User: The target is a DUF3717 domain-containing protein from Burkholderiaceae, possibly just one domain of it.

Target sequence: MAKILSREQVEMAINRCRDANPPMNGMLSAPLSAMAKVLGLMLWSRVPEIDIEQFGREVVDLYSLWGRD

Starting minibinder: MSERERERERRERRERILRSIDNYEKQIREGYREAKEKIREARRISSPEERRRRLNAIYIEYGAKIGGLMYELEVAREMLREADAA

This is the structural model for those sequences.
Amino acid sequence: MAKILSREQVEMAINRCRDANPPMNGMLSAPLSAMAKVLGLMLWSRVPEIDIEQFGREVVDLYSLWGRD
Amino acid sequence: MSERERERERRERRERILRSIDNYEKQIREGYREAKEKIREARRISSPEERRRRLNAIYIEYGAKIGGLMYELEVAREMLREADAA
């Protein structure tokens, strides 16, 4: 099943992850890096929504964890 | 907490933000450089279908990486603006 997230949902999850796993000297933590690539592709491709399952289970789990509510 | 201690903390935070910005910019420049090299290699592929698939894969990989870094760079720039406004 596809998990379609809007840009707003992706940004919210990334912001929550960053708050908990702040970058150090411009080096993104592994979870933040994986999540940021989803938004990066959305911005690069100019799409309003994205199926996060294409990025694999680890990414889906991260968005489930940080994207709640 | 004393005013002197608050001033030191603001300076130290500002310096960390500046280092992050510099390092994001370096990573973005390296990403573009690497993408250009891979595109140059891909253009030498004789099969039009394979060439198109390879070029699309490069676009997706580096677009995601660079786009994510650019977003985090803007977050850091906003943090710097907030630090300078205080």
């Amino acid at each position: 099943m596809a998990k379609i997230l809007s840009r707003e949902q992706v940004e919210m999850a990334i912001n929550r992850c960053r708050d908990a796993n702040p970058p150090m000297n411009g080096m993104l933590s592994a979870p933040l890096s994986a999540m940021a690539k989803v938004l990066g592709l959305m911005l690069w491709s100019r799409v309003p929504e994205i199926d996060i399952e294409q990025f694999g289970r680890e990414v889906v789990d991260l968005y489930s964890l940080w994207g709640r509510d | 907490m004393s005013e002197r201690e608050r001033e030191r903390e603001r300076r130290e935070r500002r310096e960390r933000i500046l280092r992050s910005i510099d390092n994001y910019e370096k990573q973005i420049r390296e990403g573009y450089r690497e993408a250009k090299e891979k595109i140059r290699e891909a253009r030498r592929i004789s099969s039009p279908e394979e060439r198109r698939r390879r070029l699309n894969a490069i676009y997706i990989e580096y677009g995601a990486k660079i786009g994510g870094l650019m977003y985090e760079l803007e977050v850091a720039r906003e943090m710097l603006r907030e630090a300078d406004a205080a």

Where is the site?

Reply: Two binder helices cover a helical face of the target, including Arg18, Leu39, Leu41 and Trp44, and its loop from Pro23 to Leu28. All structures and binding outcomes here are computed, with no measurement to confirm them. Each trial builds on the reference, the best design so far.

User: Is the Tyr32→Ser + Gly63→Met + Leu69→Tyr variant a weaker or stronger partner?

Reply: Much weaker, by prediction. Met63 reaches target Trp44 and Tyr69 meets target Leu28, but Ser32 gives up tyrosine's contact with that tryptophan. Hydrogen bonds to the target loop are also lost or rearranged, and the added bulk apparently cannot compensate.

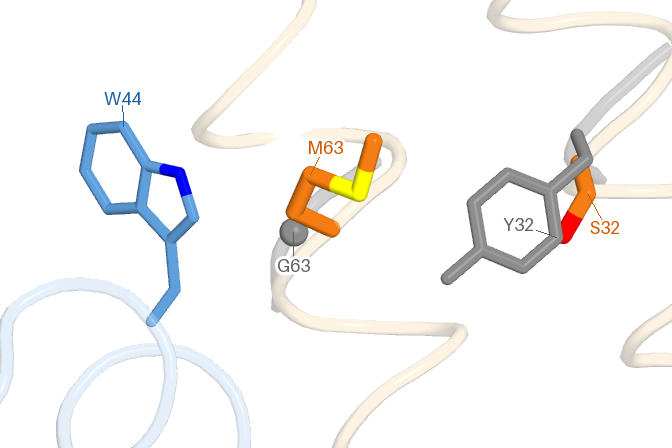
Gly63→Met and Tyr32→Ser by target Trp44, with old side chains gray, new ones orange and target residues blue. The close-ups each come from a single predicted structure, whose polar contacts are dashed; the description keeps to bonds found in a majority of the models.

User: Tell me whether Gln27→Asn + Tyr32→Pro gains or loses affinity.

Reply: It loses much of its predicted affinity. The shorter Asn27 drops glutamine's hydrogen bond to the backbone of target Gly26. Pro32 leaves target Trp44 and may distort the binder's first helix.

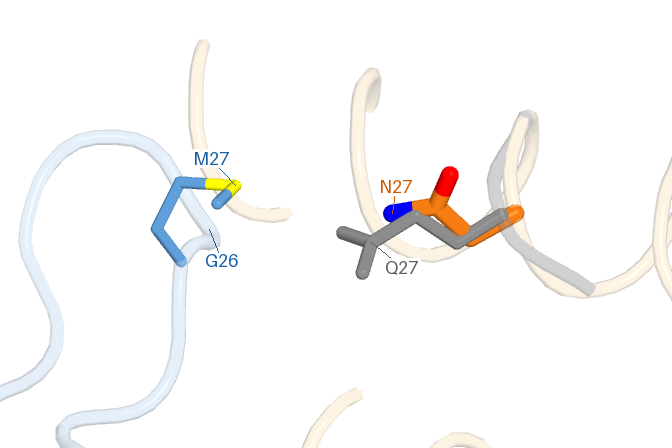
Gln27→Asn near target Gly26 and Met27.

User: Suppose Arg19→Phe + Tyr32→Ile + Ala64→Val were introduced. What would happen to binding?

Reply: It is expected to weaken. Val64 adds contact with target Phe55 in a shifted pose, but Phe19 cannot keep arginine's hydrogen bond to target Asn25, and Ile32 loses target Trp44.

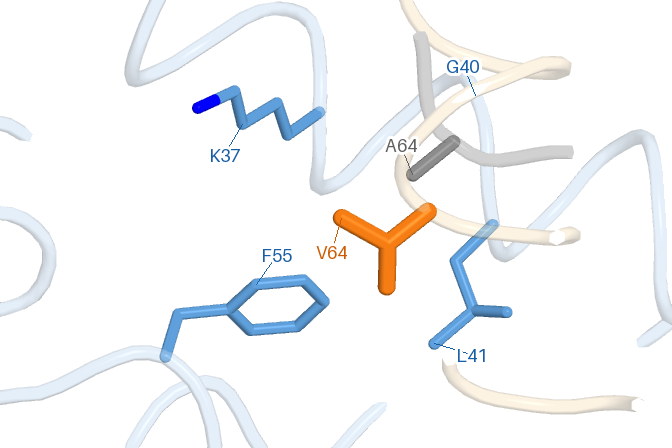
Ala64→Val among target Lys37, Leu41 and Phe55.

User: Can I order Arg19→Tyr + Leu69→Phe + Val75→Thr without worrying about losing binding?

Reply: No, predicted binding drops sharply. Tyr19 lies against target Asn25 without arginine's hydrogen bond, and binder Gln27 releases target Gly26. Phe69 meets target Leu28 and Thr75 stays on target Arg18, so packing seems a poor substitute for those bonds.

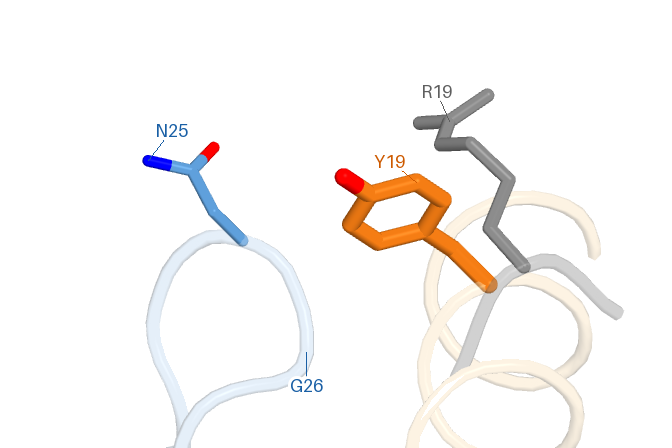
Arg19→Tyr beside target Asn25 and Gly26.

User: Does Ser20→Asp + Asn23→Phe + Ala64→Leu make a weaker or stronger partner?

Reply: Far weaker, the prediction suggests, with no reliable placement to explain why. Binder Ser20 and Asn23 originally hydrogen-bond to the target loop's backbone, which phenylalanine's side chain cannot do. Leu64 might also crowd target Lys37 and Leu41.

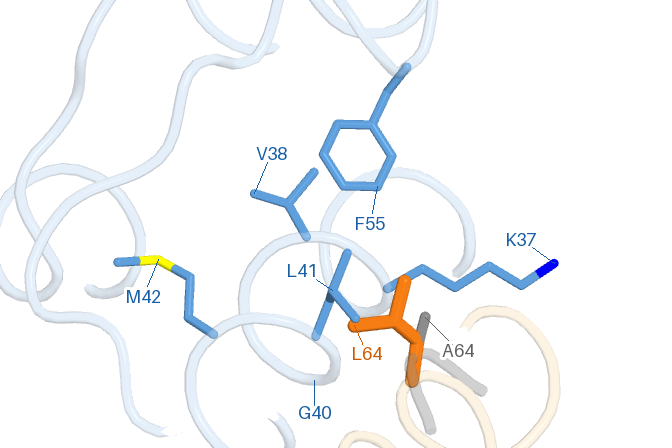
Ala64→Leu, laid onto the earlier pose, near target Lys37, Leu41 and Phe55.

User: Does Asn23→Asp + Lys65→Leu + Gly68→Leu gain or lose affinity?

Reply: Computed affinity falls steeply, and the binding arrangement is uncertain. Binder Gly68 grazes target Ala36 and Gly40, so leucine may not fit. Asp23 lacks the amide that bonds to the backbone of target Asn25.

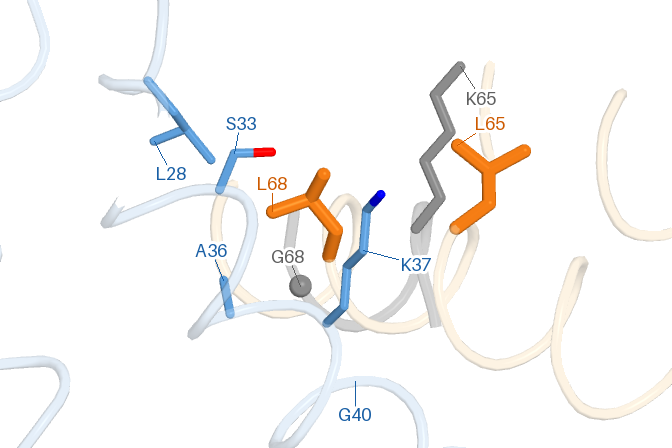
Gly68→Leu and Lys65→Leu near target Ala36, Lys37 and Gly40.

User: What would Ile60→Asp + Glu72→Asp do to binding?

Reply: It is predicted to weaken greatly, leaving no trustworthy pose. Binder Glu72 forms a salt bridge with target Arg18 that aspartate may be too short to keep. Asp60 could also put charge beside the target's nonpolar Leu41.

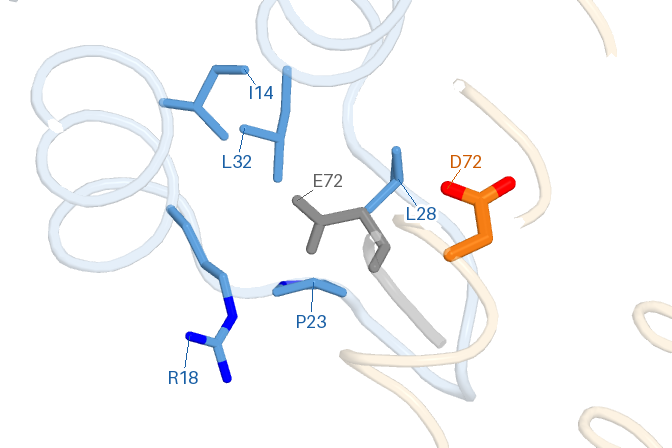
Glu72→Asp near target Arg18 and Leu28.

User: Can I order Ser20→Ala + Tyr59→Asn without losing binding?

Reply: Yes, predicted binding improves, and this becomes the reference. Ala20 rests on target Gly26 instead of hydrogen-bonding to it, while Asn59 trades tyrosine's packing for a hydrogen bond to target Trp44. The binder shifts, its Arg16 and Ile17 replacing Arg19 and Asn23 at target Asn25. Neither change can be credited alone.

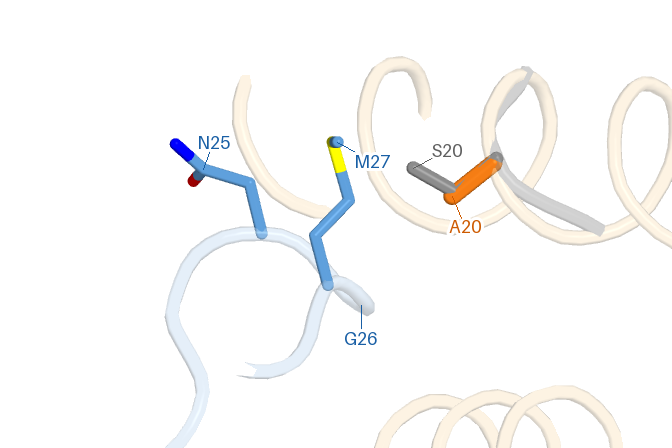
Ser20→Ala near target Asn25 and Gly26, with the old binder laid onto the new pose.

User: Is Tyr32→Phe + Gly63→Ser + Glu72→Lys weaker or stronger?

Reply: Much weaker, as modelled. Lys72 loses the hydrogen bond that glutamate makes to target Ser33 in the new reference, and reverses its charge. Phe32 still touches target Trp44 and Ser63 remains a marginal contact, but binder Asn59 loses its bond to that tryptophan.

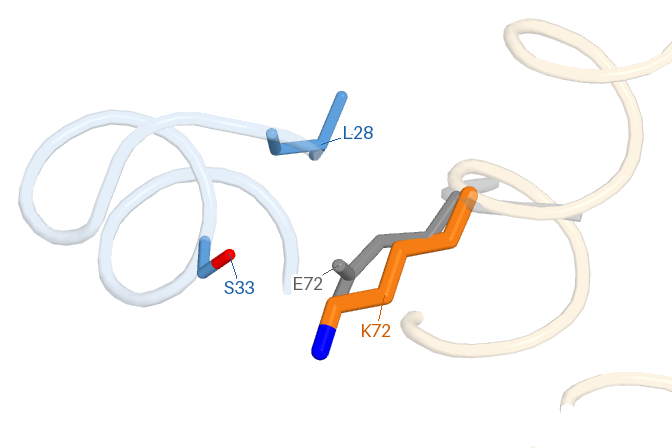
Glu72→Lys beside target Leu28 and Ser33.

User: Tell me whether Lys65→Glu + Met79→Gln gains or loses affinity.

Reply: Neither; predicted affinity is about unchanged, so the reference stays. Glu65 only brushes target Lys37, and Gln79 gives up methionine's contact with target Pro23 and Gly26. The binder shifts to hold the loop through its Ala20, Asn23 and Tyr24, perhaps compensating.

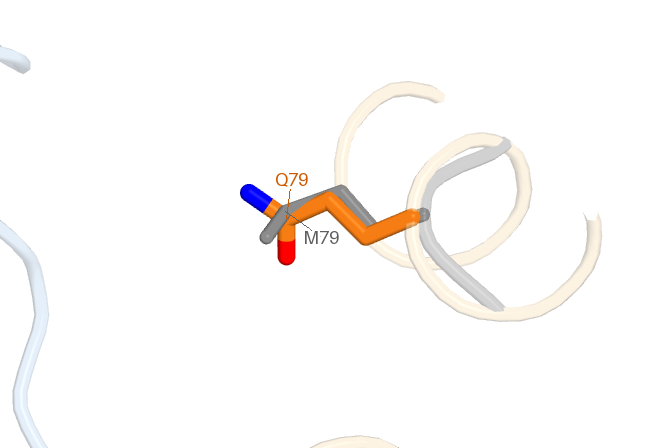
Met79→Gln, with the old binder laid onto the new pose.

User: Suppose Arg13→Phe + Tyr24→Asn + Tyr71→Asp were introduced. What then?

Reply: Binding is expected to weaken severely, and the new contacts are uncertain. Binder Tyr71 covers target Ile14, Leu28, Ala36 and Leu39, a hydrophobic patch where aspartate is probably costly to bury. The other two positions make little or no contact in the reference.

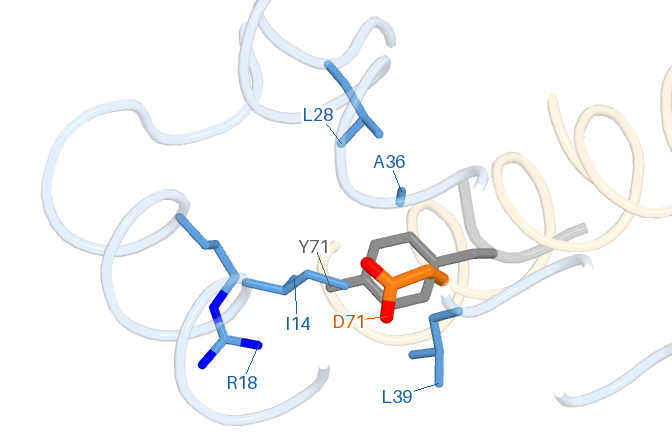
Tyr71→Asp among target Ile14, Leu28, Ala36 and Leu39.

User: Can I order Ala64→Asp + Glu72→Pro and keep binding?

Reply: No, computed binding drops a long way. Pro72 keeps contact with target Leu28 but loses the hydrogen bond to target Ser33 and may strain the binder's second helix. Asp64 replaces a methyl group with a charge near target Leu41.

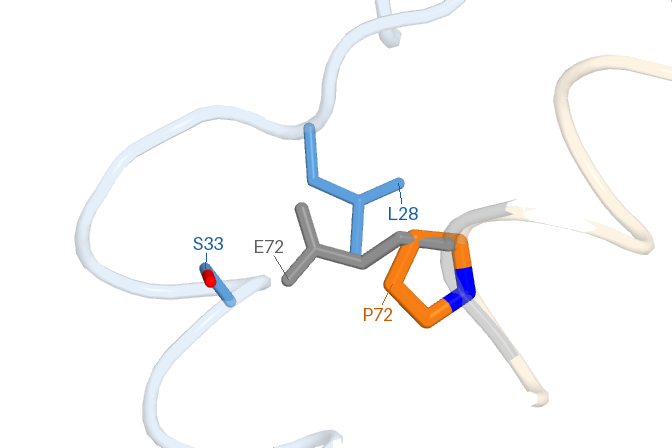
Glu72→Pro beside target Leu28 and Ser33.

User: Is Gly67→Ala + Met79→Phe a weaker or stronger partner?

Reply: Far weaker in the prediction, which cannot place it dependably. Binder Gly67 faces target Gly40, where even a methyl might push the helices apart. A rigid Phe79 might also suit target Pro23 and Gly26 less than flexible methionine.

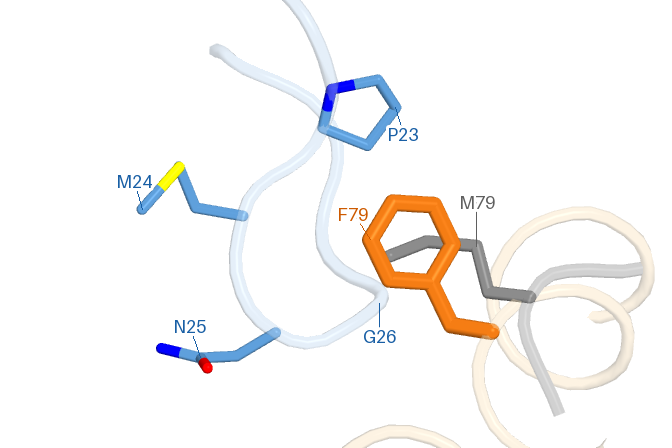
Met79→Phe near target Pro23, Asn25 and Gly26.

User: Does Ile17→Gln + Tyr71→Val gain or lose affinity?

Reply: Neither; modelled affinity roughly holds, and the reference stays. Gln17 keeps contact with target Asn25 but not Gly26. Val71 loses target Ile14 and Leu28 but retains Ala36 and Leu39, suggesting that a smaller hydrophobic side chain can serve here.

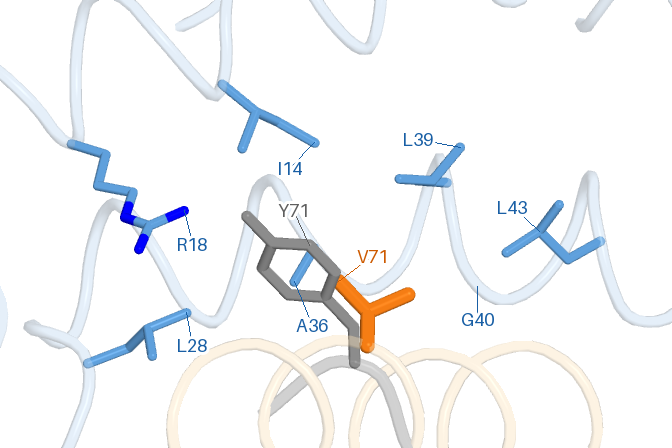
Tyr71→Val among target Ile14, Leu28, Ala36 and Leu39.

User: What would happen with Gly68→Arg + Glu72→Ile + Glu78→Pro?

Reply: Binding is predicted to weaken. Arg68 lies along target Ala36 and Lys37 and supplies the hydrogen bond to target Ser33 that Ile72 loses. However, Pro78 removes a salt bridge to target Arg18 and may disturb its own helix.

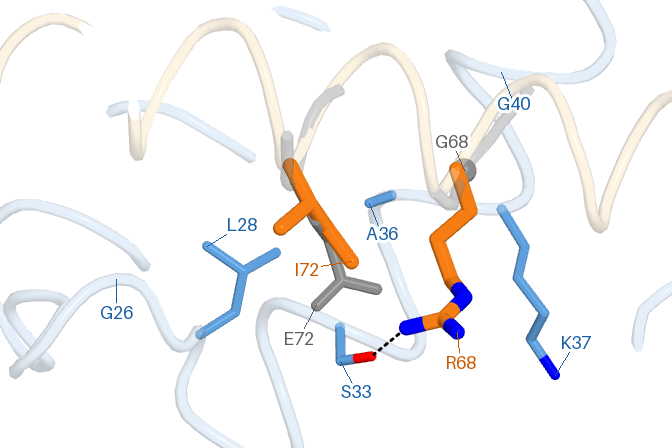
Gly68→Arg and Glu72→Ile near target Leu28, Ser33, Ala36 and Lys37.

User: Can I order Arg16→Ala + Tyr24→Phe + Gly63→Val without risking binding?

Reply: No, binding is expected to drop. Ala16 loses the hydrogen bond to target Asn25, though Phe24 engages the loop more fully in a shifted pose. Val63 reaches target Trp44 while binder Tyr32 leaves it. These mixed exchanges single out no cause.

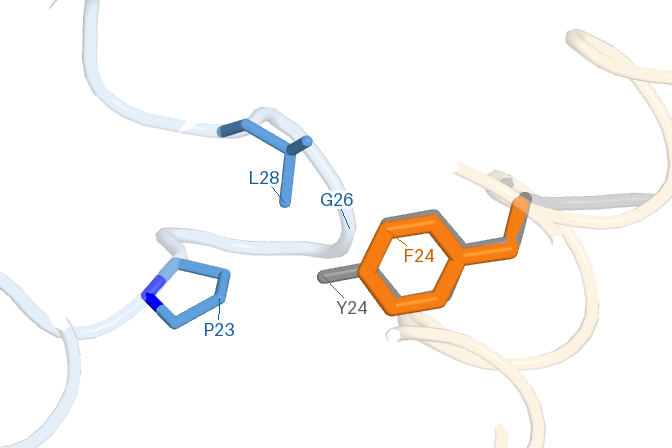
Tyr24→Phe near target Pro23, Gly26 and Leu28, with the old binder laid onto the new pose.

User: Is Ala35→Leu + Ile60→Thr + Met79→Gln weaker or stronger?

Reply: Stronger, by prediction, and it becomes the reference. Leu35 reaches target Trp44, which alanine does not, and Thr60 sits more fully against target Leu41. Gln79 leaves the target loop, whose contacts rearrange as with Lys65→Glu + Met79→Gln. That pair is neutral, so the gain plausibly involves Leu35, Thr60 or both.

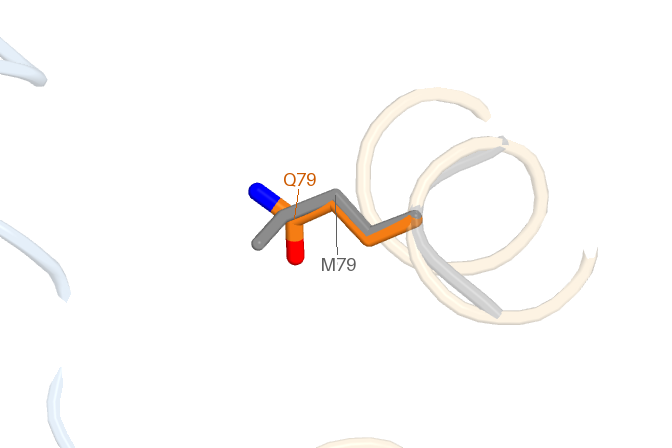
Met79→Gln, with the old binder laid onto the new pose.

User: Which design is best overall?

Reply: The one carrying Ser20→Ala + Ala35→Leu + Tyr59→Asn + Ile60→Thr + Met79→Gln. Its predicted binding is far better than the starting design's, with a confidently modelled interface.

Final sequence: MSERERERERRERRERILRAIDNYEKQIREGYRELKEKIREARRISSPEERRRRLNAINTEYGAKIGGLMYELEVAREQLREADAA

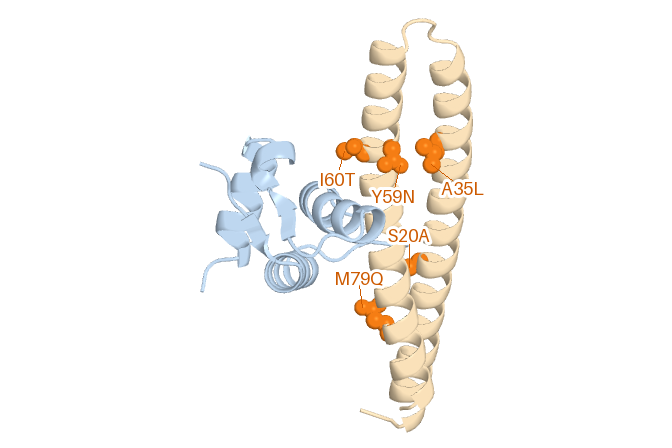
The final complex, with the target pale blue, the binder pale orange and side chains that differ from the start as orange spheres.

User: What does this target want from a binder?

Reply: The predictions favor surrounding target Trp44 with aromatic and aliphatic side chains, here Tyr32, Leu35 and Ile66, plus a hydrogen bond from Asn59. At the target loop, the binder's Asn23 and Gln27 amides bond to the backbone while its Ala20 and Tyr24 provide packing.

Along the binder's second helix, they favor compact Thr60 and Ala64 against target Leu41, a hydrophobic residue at 71 over target Leu39, and Glu72 pairing with target Arg18, with Val75 alongside.

They disfavor helix prolines, aspartate at binder position 71, aromatics at 69, replacing Tyr32 or Glu72, and enlarging Gly63, Ala64, Gly67 or Gly68. Every trial combines changes, so each single-position preference remains an inference.